# Pairing a minibinder with the strands of a DUF4352 protein

How does a small protein hold a surface where exposed backbone, nonpolar side chains and a run of aspartates lie side by side? Each calls for different chemistry, and one fold has to supply it all. Our target is a DUF4352 domain-containing protein from Burkholderia.

Target sequence: MFLLRVAGTSRRVTRWFGRVADPLSKWAAIVAVFVGGGWAIYKYSVAGAQDWAINLSISSQVVQYHDKLGLLVVHIHAKNPLENEVNLDPKSDVYKLTIQQIPDGKPLGAVSDPDDPPAKGMFAKTINMMPTDGYTFLPKVDFDDATSVVVPLGSKLWVTASLTFEGDYVSASEVIAVPDKMASGDGH

Starting minibinder: LDPNAEFLVSAFGVPLSDPERLRAAQFVDDHRRRKGGYTPKTYLELLEVNGRPVYVFVRYRPRPQ

Here is the predicted structure of the unmutated complex.
Amino acid sequence: MFLLRVAGTSRRVTRWFGRVADPLSKWAAIVAVFVGGGWAIYKYSVAGAQDWAINLSISSQVVQYHDKLGLLVVHIHAKNPLENEVNLDPKSDVYKLTIQQIPDGKPLGAVSDPDDPPAKGMFAKTINMMPTDGYTFLPKVDFDDATSVVVPLGSKLWVTASLTFEGDYVSASEVIAVPDKMASGDGH
Amino acid sequence: LDPNAEFLVSAFGVPLSDPERLRAAQFVDDHRRRKGGYTPKTYLELLEVNGRPVYVFVRYRPRPQ
Repeated sequence: MFLLRVAGTSRRVTRWFGRVADPLSKWAAIVAVFVGGGWAIYKYSVAGAQDWAINLSISSQVVQYHDKLGLLVVHIHAKNPLENEVNLDPKSDVYKLTIQQIPDGKPLGAVSDPDDPPAKGMFAKTINMMPTDGYTFLPKVDFDDATSVVVPLGSKLWVTASLTFEGDYVSASEVIAVPDKMASGDGH
Repeated sequence: LDPNAEFLVSAFGVPLSDPERLRAAQFVDDHRRRKGGYTPKTYLELLEVNGRPVYVFVRYRPRPQ
């Protein structure tokens, strides 16, 4: 029903403008502004207000830091592929990076919940990626949000970038195996 | 599976069959329901795929009403 009225309205509006142009030109201009403005507002209200997306991905590298420790550099690649801005509000939205060590020897079928406290002695860190005043993802722009964290060498790390906006959720996850050593001079 | 839940299942570099995706979602849904959680999040699982252990990511979110 809604689509049929939109299609019919489009043709009738064009014909109607032609019919009233001569004697009421001032009123025709006023009506055209309201019709054109209303159509634009309607179009943006229906099509644009419900369309948002952020494509997340992660890239990372580990560099030498100290004996037994590496510096993990994580890049969150965030792209708004659509035509509307996405404006994160620090009061209602979340933009974060979580890093959790995976214990050795987990049984098949085991579920790791990111909200569970880490096992004793296991590395875990949550980094708030939300700026104090919020974050705007501009249309069609790729953003690179990088941070670094000191991690144990030889660890397996579960890394998740996540974001909430208007009650919805997107994420990207990786498993990263940190090498046991970063330099050949200290051992194998 | 909870009909009001949406699960997205993936593993890096390994295609998953439909039964494997369903099993992964089932384990997470059982865990989520035991904890009473409705907060969107991504879980990690260790599953056997073609005889090998594979890390699988399961994203949960509530389905729109």

All structures and binding effects here are computed, and would take experiments to confirm.

The binder's second strand pairs with the target backbone between Gly109 and Ser112. Its first helix lies over the target's Val111 and reaches the acidic loop from Asp113 to Asp116, while its third strand covers the target from Tyr169 to Val175. We compare each variant with the working design, the best one so far.

## The loop before the helix

We begin with F12Q, at a binder loop phenylalanine that only grazes the target's Glu174. This substitution is predicted to be beneficial for binding, and it enters the working design. Gln12 rests against the target's Val175 and hydrogen bonds to its backbone, which a phenyl ring cannot do. That may explain the gain, although the pose also shifts and the binder's Leu46 loses its backbone bond to Ala110 of the target.

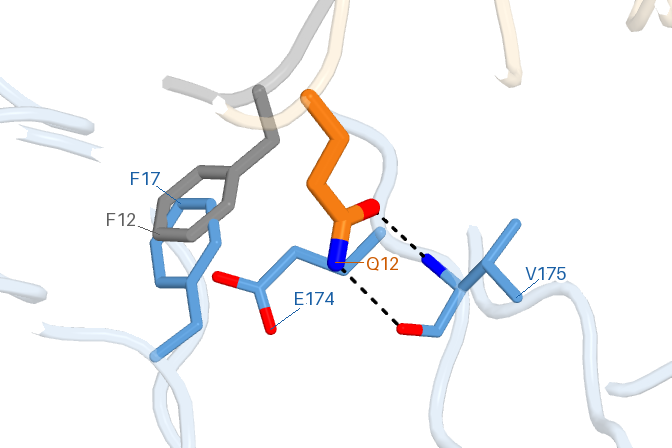
F12Q near target Glu174 and Val175, with the old binder laid onto the new pose, the old side chain gray, the new one orange and target residues blue. The close-ups each come from a single predicted structure, whose polar contacts are dashed; only those that persist from model to model count as bonds in the text.

## The paired strand and the helix beside it

L46R changes a second-strand leucine that lies against the target's Leu108 and pairs with the Gly109 backbone. It would seem to leave predicted affinity far lower, so leucine stays. No reliable pose emerges; perhaps a long, positive side chain is unwelcome near the target's Lys106.

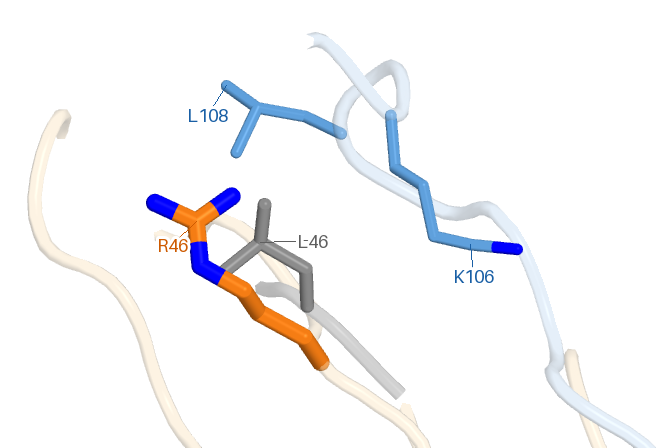
L46R laid onto the earlier pose, beside target Lys106 and Leu108.

In the helix, H31L replaces a histidine that touches the target's Val111 and hydrogen bonds to Asp113. This variant is modelled to engage the target about as tightly as the working design, and is not carried forward. Leu31 keeps only the Val111 contact. The binder's Leu46 regains its bond to Ala110 while some nearby packing disappears, so gains and losses may cancel.

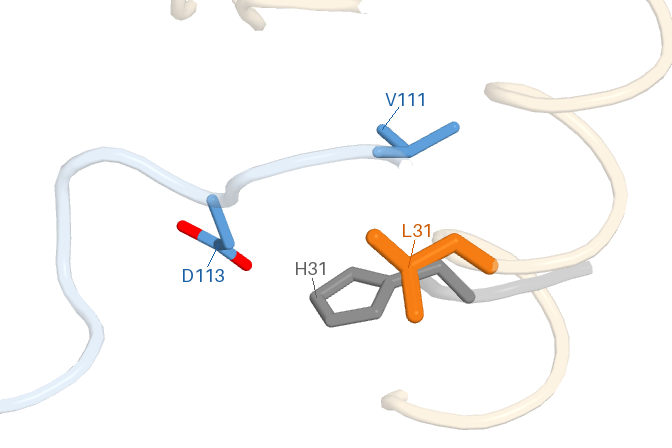
H31L with target Val111 and Asp113.

Now take K35Y with L47A. The binder's Lys35, on the helix, forms salt bridges to Asp113 and Asp116, while its Leu47, on the second strand, brushes Leu108 and Gly109. With both substitutions in place, computed binding is much weaker, and we keep neither. The model cannot place this variant reliably. Losing the charge that meets the acidic loop is a plausible cause, but we cannot separate the substitutions.

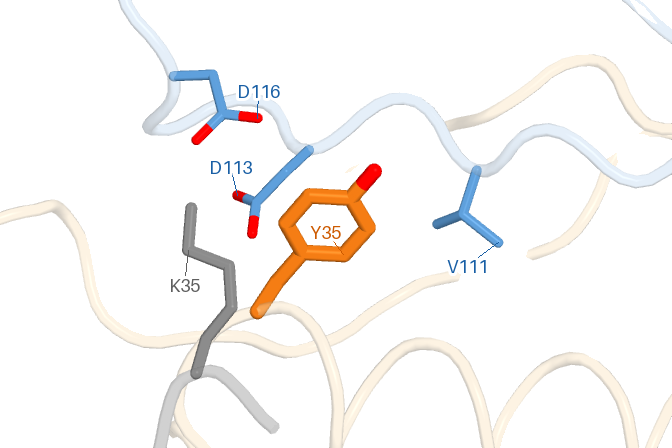
K35Y laid onto the earlier pose, near target Val111, Asp113 and Asp116.

## Across the binder's sheet and neighbouring loop

R59M alters a third-strand arginine resting on the target's Tyr169. Our model suggests that it enhances recognition, and Met59 joins the working design. Methionine spreads over Tyr169, Val170 and Ser171, and the binder's Arg61 gains a hydrogen bond to the Tyr169 backbone. An uncharged, nonpolar side chain appears to suit this patch.

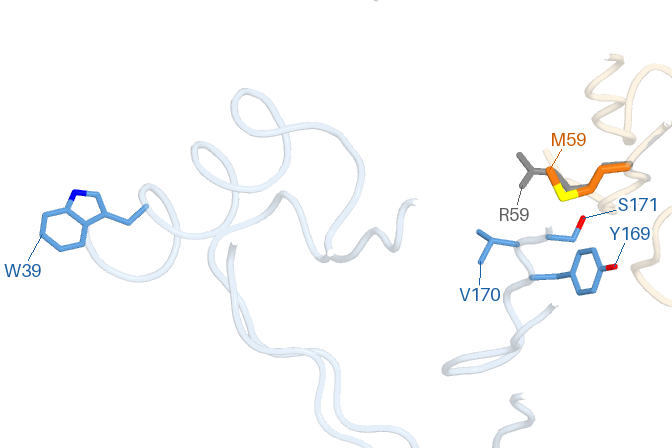
R59M with target Tyr169, Val170 and Ser171.

Back in the loop, Q12Y replaces the glutamine that contacts the target's Glu174 and bonds to the Val175 backbone. Under this substitution, predicted affinity moves downward, so glutamine remains. Tyr12 merely skims Glu174, as phenylalanine does, suggesting that neither ring can stand in for the amide's hydrogen bond.

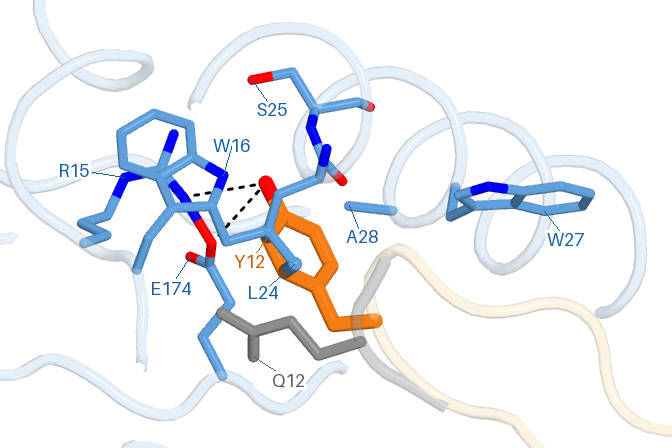
Q12Y with target residues including Trp16, Trp27 and Glu174, the old binder laid onto the new pose.

E45K reverses the charge of a second-strand glutamate lying against the target's Val111. It is predicted to be detrimental to binding, and is set aside. Lys45 turns to Gly109 and hydrogen bonds to its backbone. That new bond apparently does not repay the loss of packing against Val111.

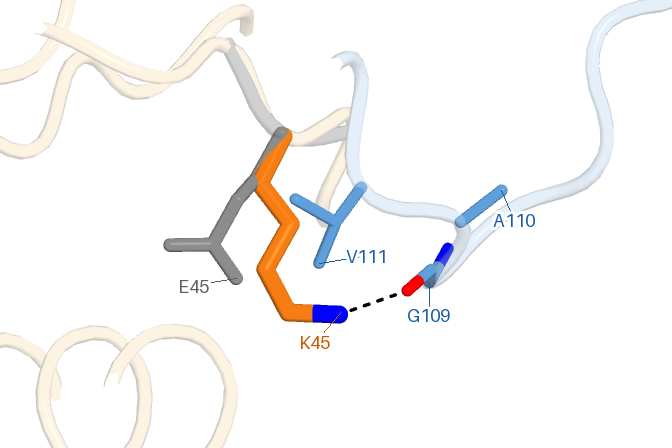
E45K near target Gly109, Ala110 and Val111, the old binder laid onto the new pose.

F57D acts on the third strand, where phenylalanine covers the target's Trp158, Ser173, Glu174 and Val175. Modelled affinity comes out lower, and we retain the ring. Asp57 hardly reaches Ser173. It is probably too short to cover the patch, and brings negative charge near Glu174.

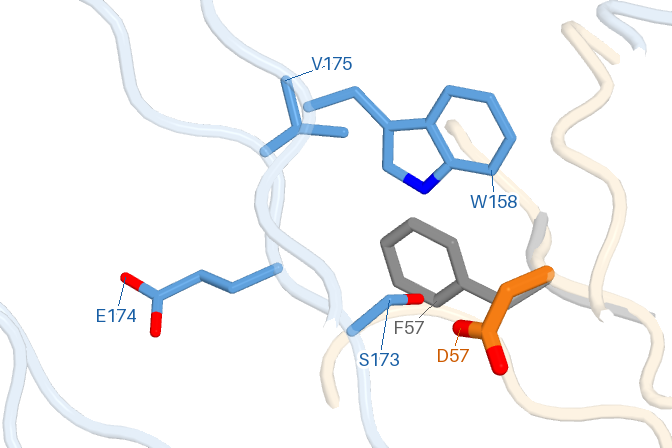
F57D with target Trp158, Ser173, Glu174 and Val175.

M59I puts a branched side chain where methionine spans the target's Tyr169 to Ser171. The binder bearing it is expected to hold about as tightly as the working design, which keeps Met59. Ile59 touches only Tyr169, just as arginine does. So methionine's advantage over arginine may owe more to its nonpolar character than to its wider reach.

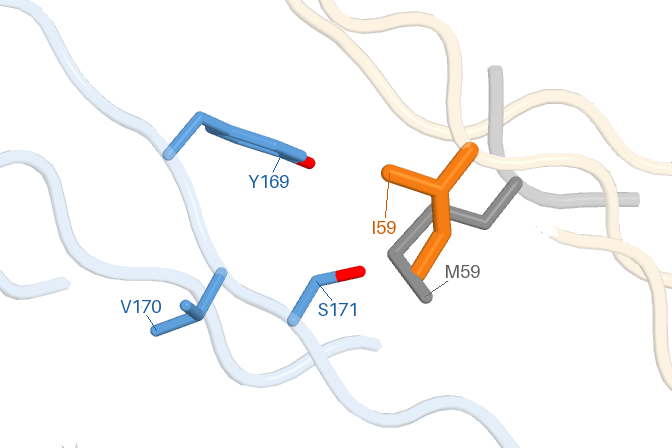
M59I with target Tyr169, Val170 and Ser171.

## Along the second strand and back to the helix

T42W replaces a threonine that hydrogen bonds to the target's Tyr169 and Ser171, and also bonds to Tyr169 through backbone. With tryptophan in place, predicted binding is far weaker, so Thr42 stays. There is no dependable structure to inspect, but a bulky indole likely disrupts a site fitted to a small hydroxyl-bearing residue.

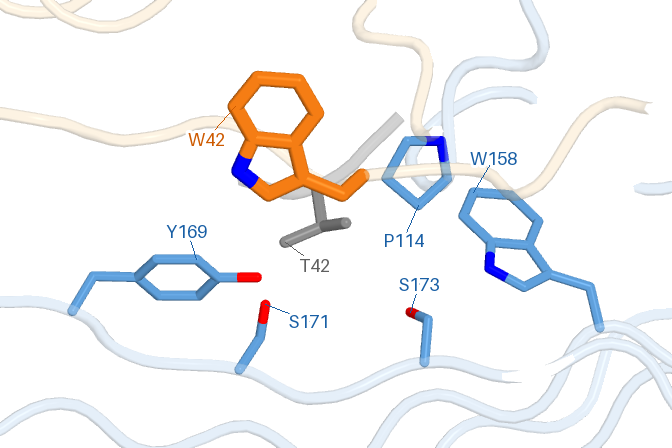
T42W laid onto the earlier pose, among target Pro114, Trp158, Tyr169 and Ser171.

E45V and Y60V come together. The binder's Glu45 leans on Val111, while its third-strand Tyr60 has only glancing contact with Tyr169. The model suggests that the pair improves recognition, and both are carried forward. Neither valine makes much contact, but the binder's Leu46 recovers its backbone bond to Ala110 and its Glu48 meets Leu108 again, although its Arg61 loses a salt bridge to Asp168. Valine favors strands, so the pair may help by settling the sheet; neither can take the credit alone.

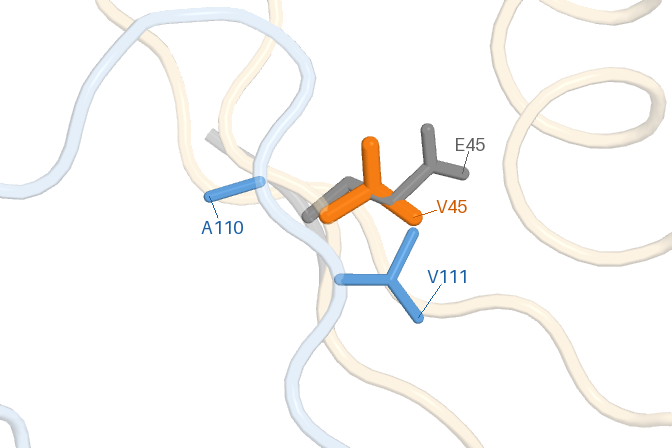
E45V with target Ala110 and Val111.

The next variant combines P19D, F27L and H31L in the helix. Pro19 has no lasting target contact, Phe27 lies on the target's Gly109, and His31 meets its Val111 and Asp113. Computed affinity moves upward, and all three enter the working design. Asp19 makes no steady contact, Leu27 keeps Gly109, Leu31 keeps only Val111, and the binder's Val45 now settles against Val111 too. H31L alone is neutral in an earlier background, and these contacts do not tell us which substitution matters.

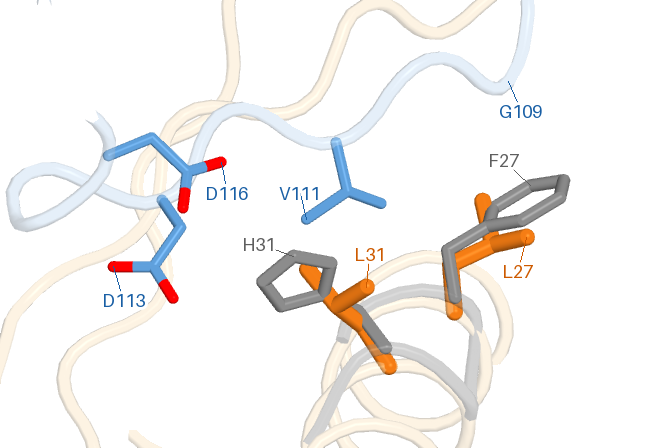
H31L and F27L with target Gly109, Val111, Asp113 and Asp116.

## The patches around target Trp158 and Val111

F57H revisits the phenylalanine over the target's Trp158 and Ser173 to Val175. It is predicted to be neutral for binding, and Phe57 stays. His57 contacts Ser173 and Glu174 and hydrogen bonds to Ser173. Unlike aspartate, it keeps a ring, and its polar bond may offset the lost packing.

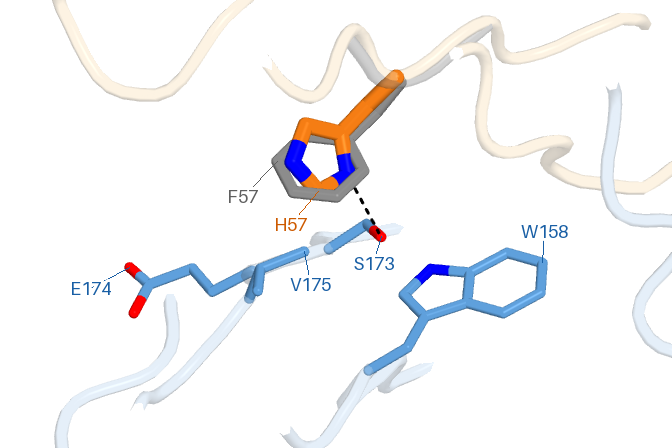
F57H with target Trp158, Ser173, Glu174 and Val175.

V45F enlarges the valine that sits against the target's Val111. This appears to leave predicted affinity much lower, so we keep valine. Phe45 still touches Val111, but the binder's Leu27 loses Gly109 and its Tyr43 loses Val111. The ring may be wedging its neighbours away from the target.

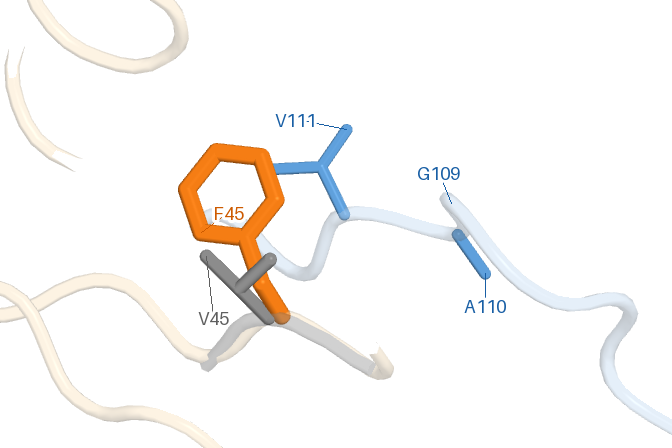
V45F with target Gly109, Ala110 and Val111.

L46N changes a leucine that now contacts the target's Lys106 and Leu108 and pairs with Gly109 and Ala110. This variant is modelled to engage about as tightly as the working design, which keeps leucine. Asn46 gives up the side-chain packing but preserves the backbone bonds. Set beside the arginine result, this suggests that the position chiefly needs a residue compatible with strand pairing.

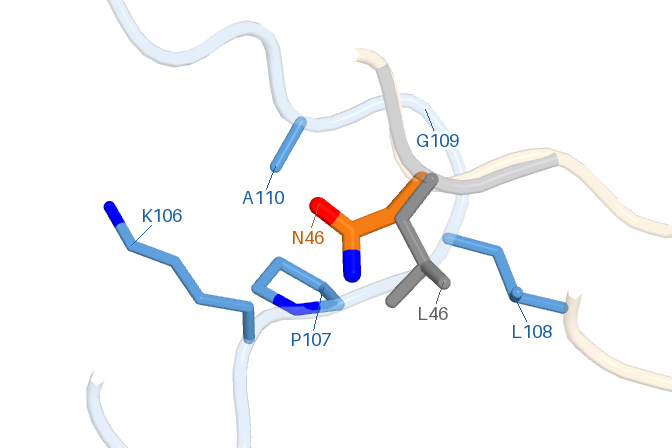
L46N with the target stretch from Lys106 to Ala110.

Consider Q12Y together with L27Y. The binder's Gln12 touches Glu174 and bonds to the Val175 backbone, and its Leu27 rests on Gly109. With both tyrosines in place, expected binding is weaker, and neither is kept. Tyr27 still meets Gly109, while Tyr12 has no stable contact. Since Q12Y is unfavorable alone, it could account for the drop, leaving the effect of L27Y unknown.

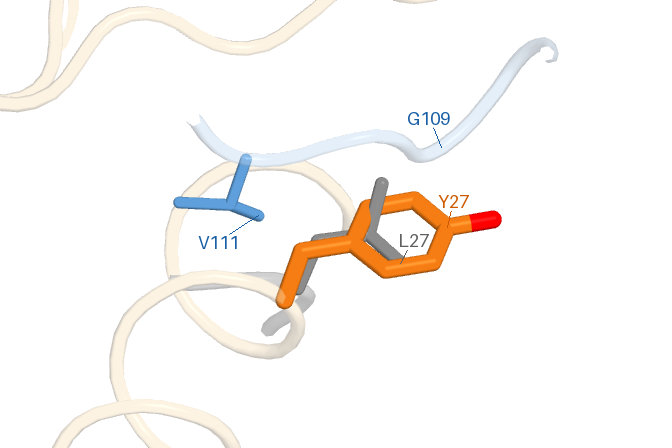
L27Y with target Gly109 and Val111.

Y43R replaces a second-strand tyrosine lying across the target's Val111 and Asp113. Our model suggests that it greatly hinders recognition, so tyrosine stays. Arg43 keeps Val111 and even adds a salt bridge to Asp113, while the binder's Lys41 loses its packing against Asp115. The contacts do not explain so large a loss, though another positive charge may be poorly accommodated alongside the binder's Lys35 and Lys41.

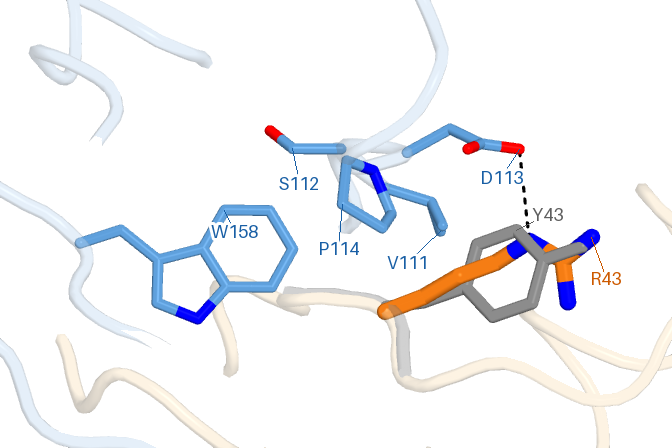
Y43R with target Val111, Ser112, Asp113, Pro114 and Trp158.

## The whole interface

The best design of the series carries F12Q, P19D, F27L, H31L, E45V, R59M and Y60V. It is predicted to bind far better than the start, with a confidently modelled interface.

Final sequence: LDPNAEFLVSAQGVPLSDDERLRAAQLVDDLRRRKGGYTPKTYLVLLEVNGRPVYVFVMVRPRPQ

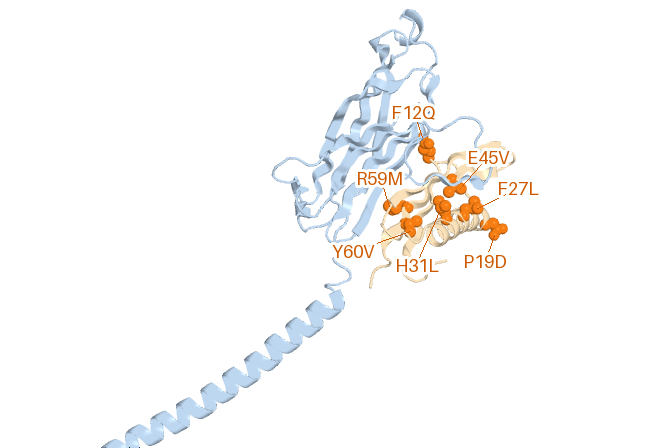
The final complex, with the target pale blue, the binder pale orange and side chains that differ from the start as orange spheres.

So what does this target want? The predictions favor a binder strand that pairs with the target's Gly109, Ala110 and Ser112 through positions 44 and 46, with leucine or asparagine at 46. Along that strand they favor the small, hydrogen-bonding Thr42, the aromatic Tyr43 and a compact valine at 45. Binder leucines at 27 and 31 cover the target's Gly109 and Val111, and lysines at 35 and 41 meet its aspartates.

Toward the target's Tyr169 to Val175 stretch, the predictions favor a nonpolar methionine or isoleucine at binder position 59, a ring at 57, and glutamine at 12 to reach the backbone. They argue against bulky rings at 12, 42 and 45, positive charge at 43, 45 and 46, and aspartate at 57, even where such a side chain offers a new hydrogen bond or salt bridge.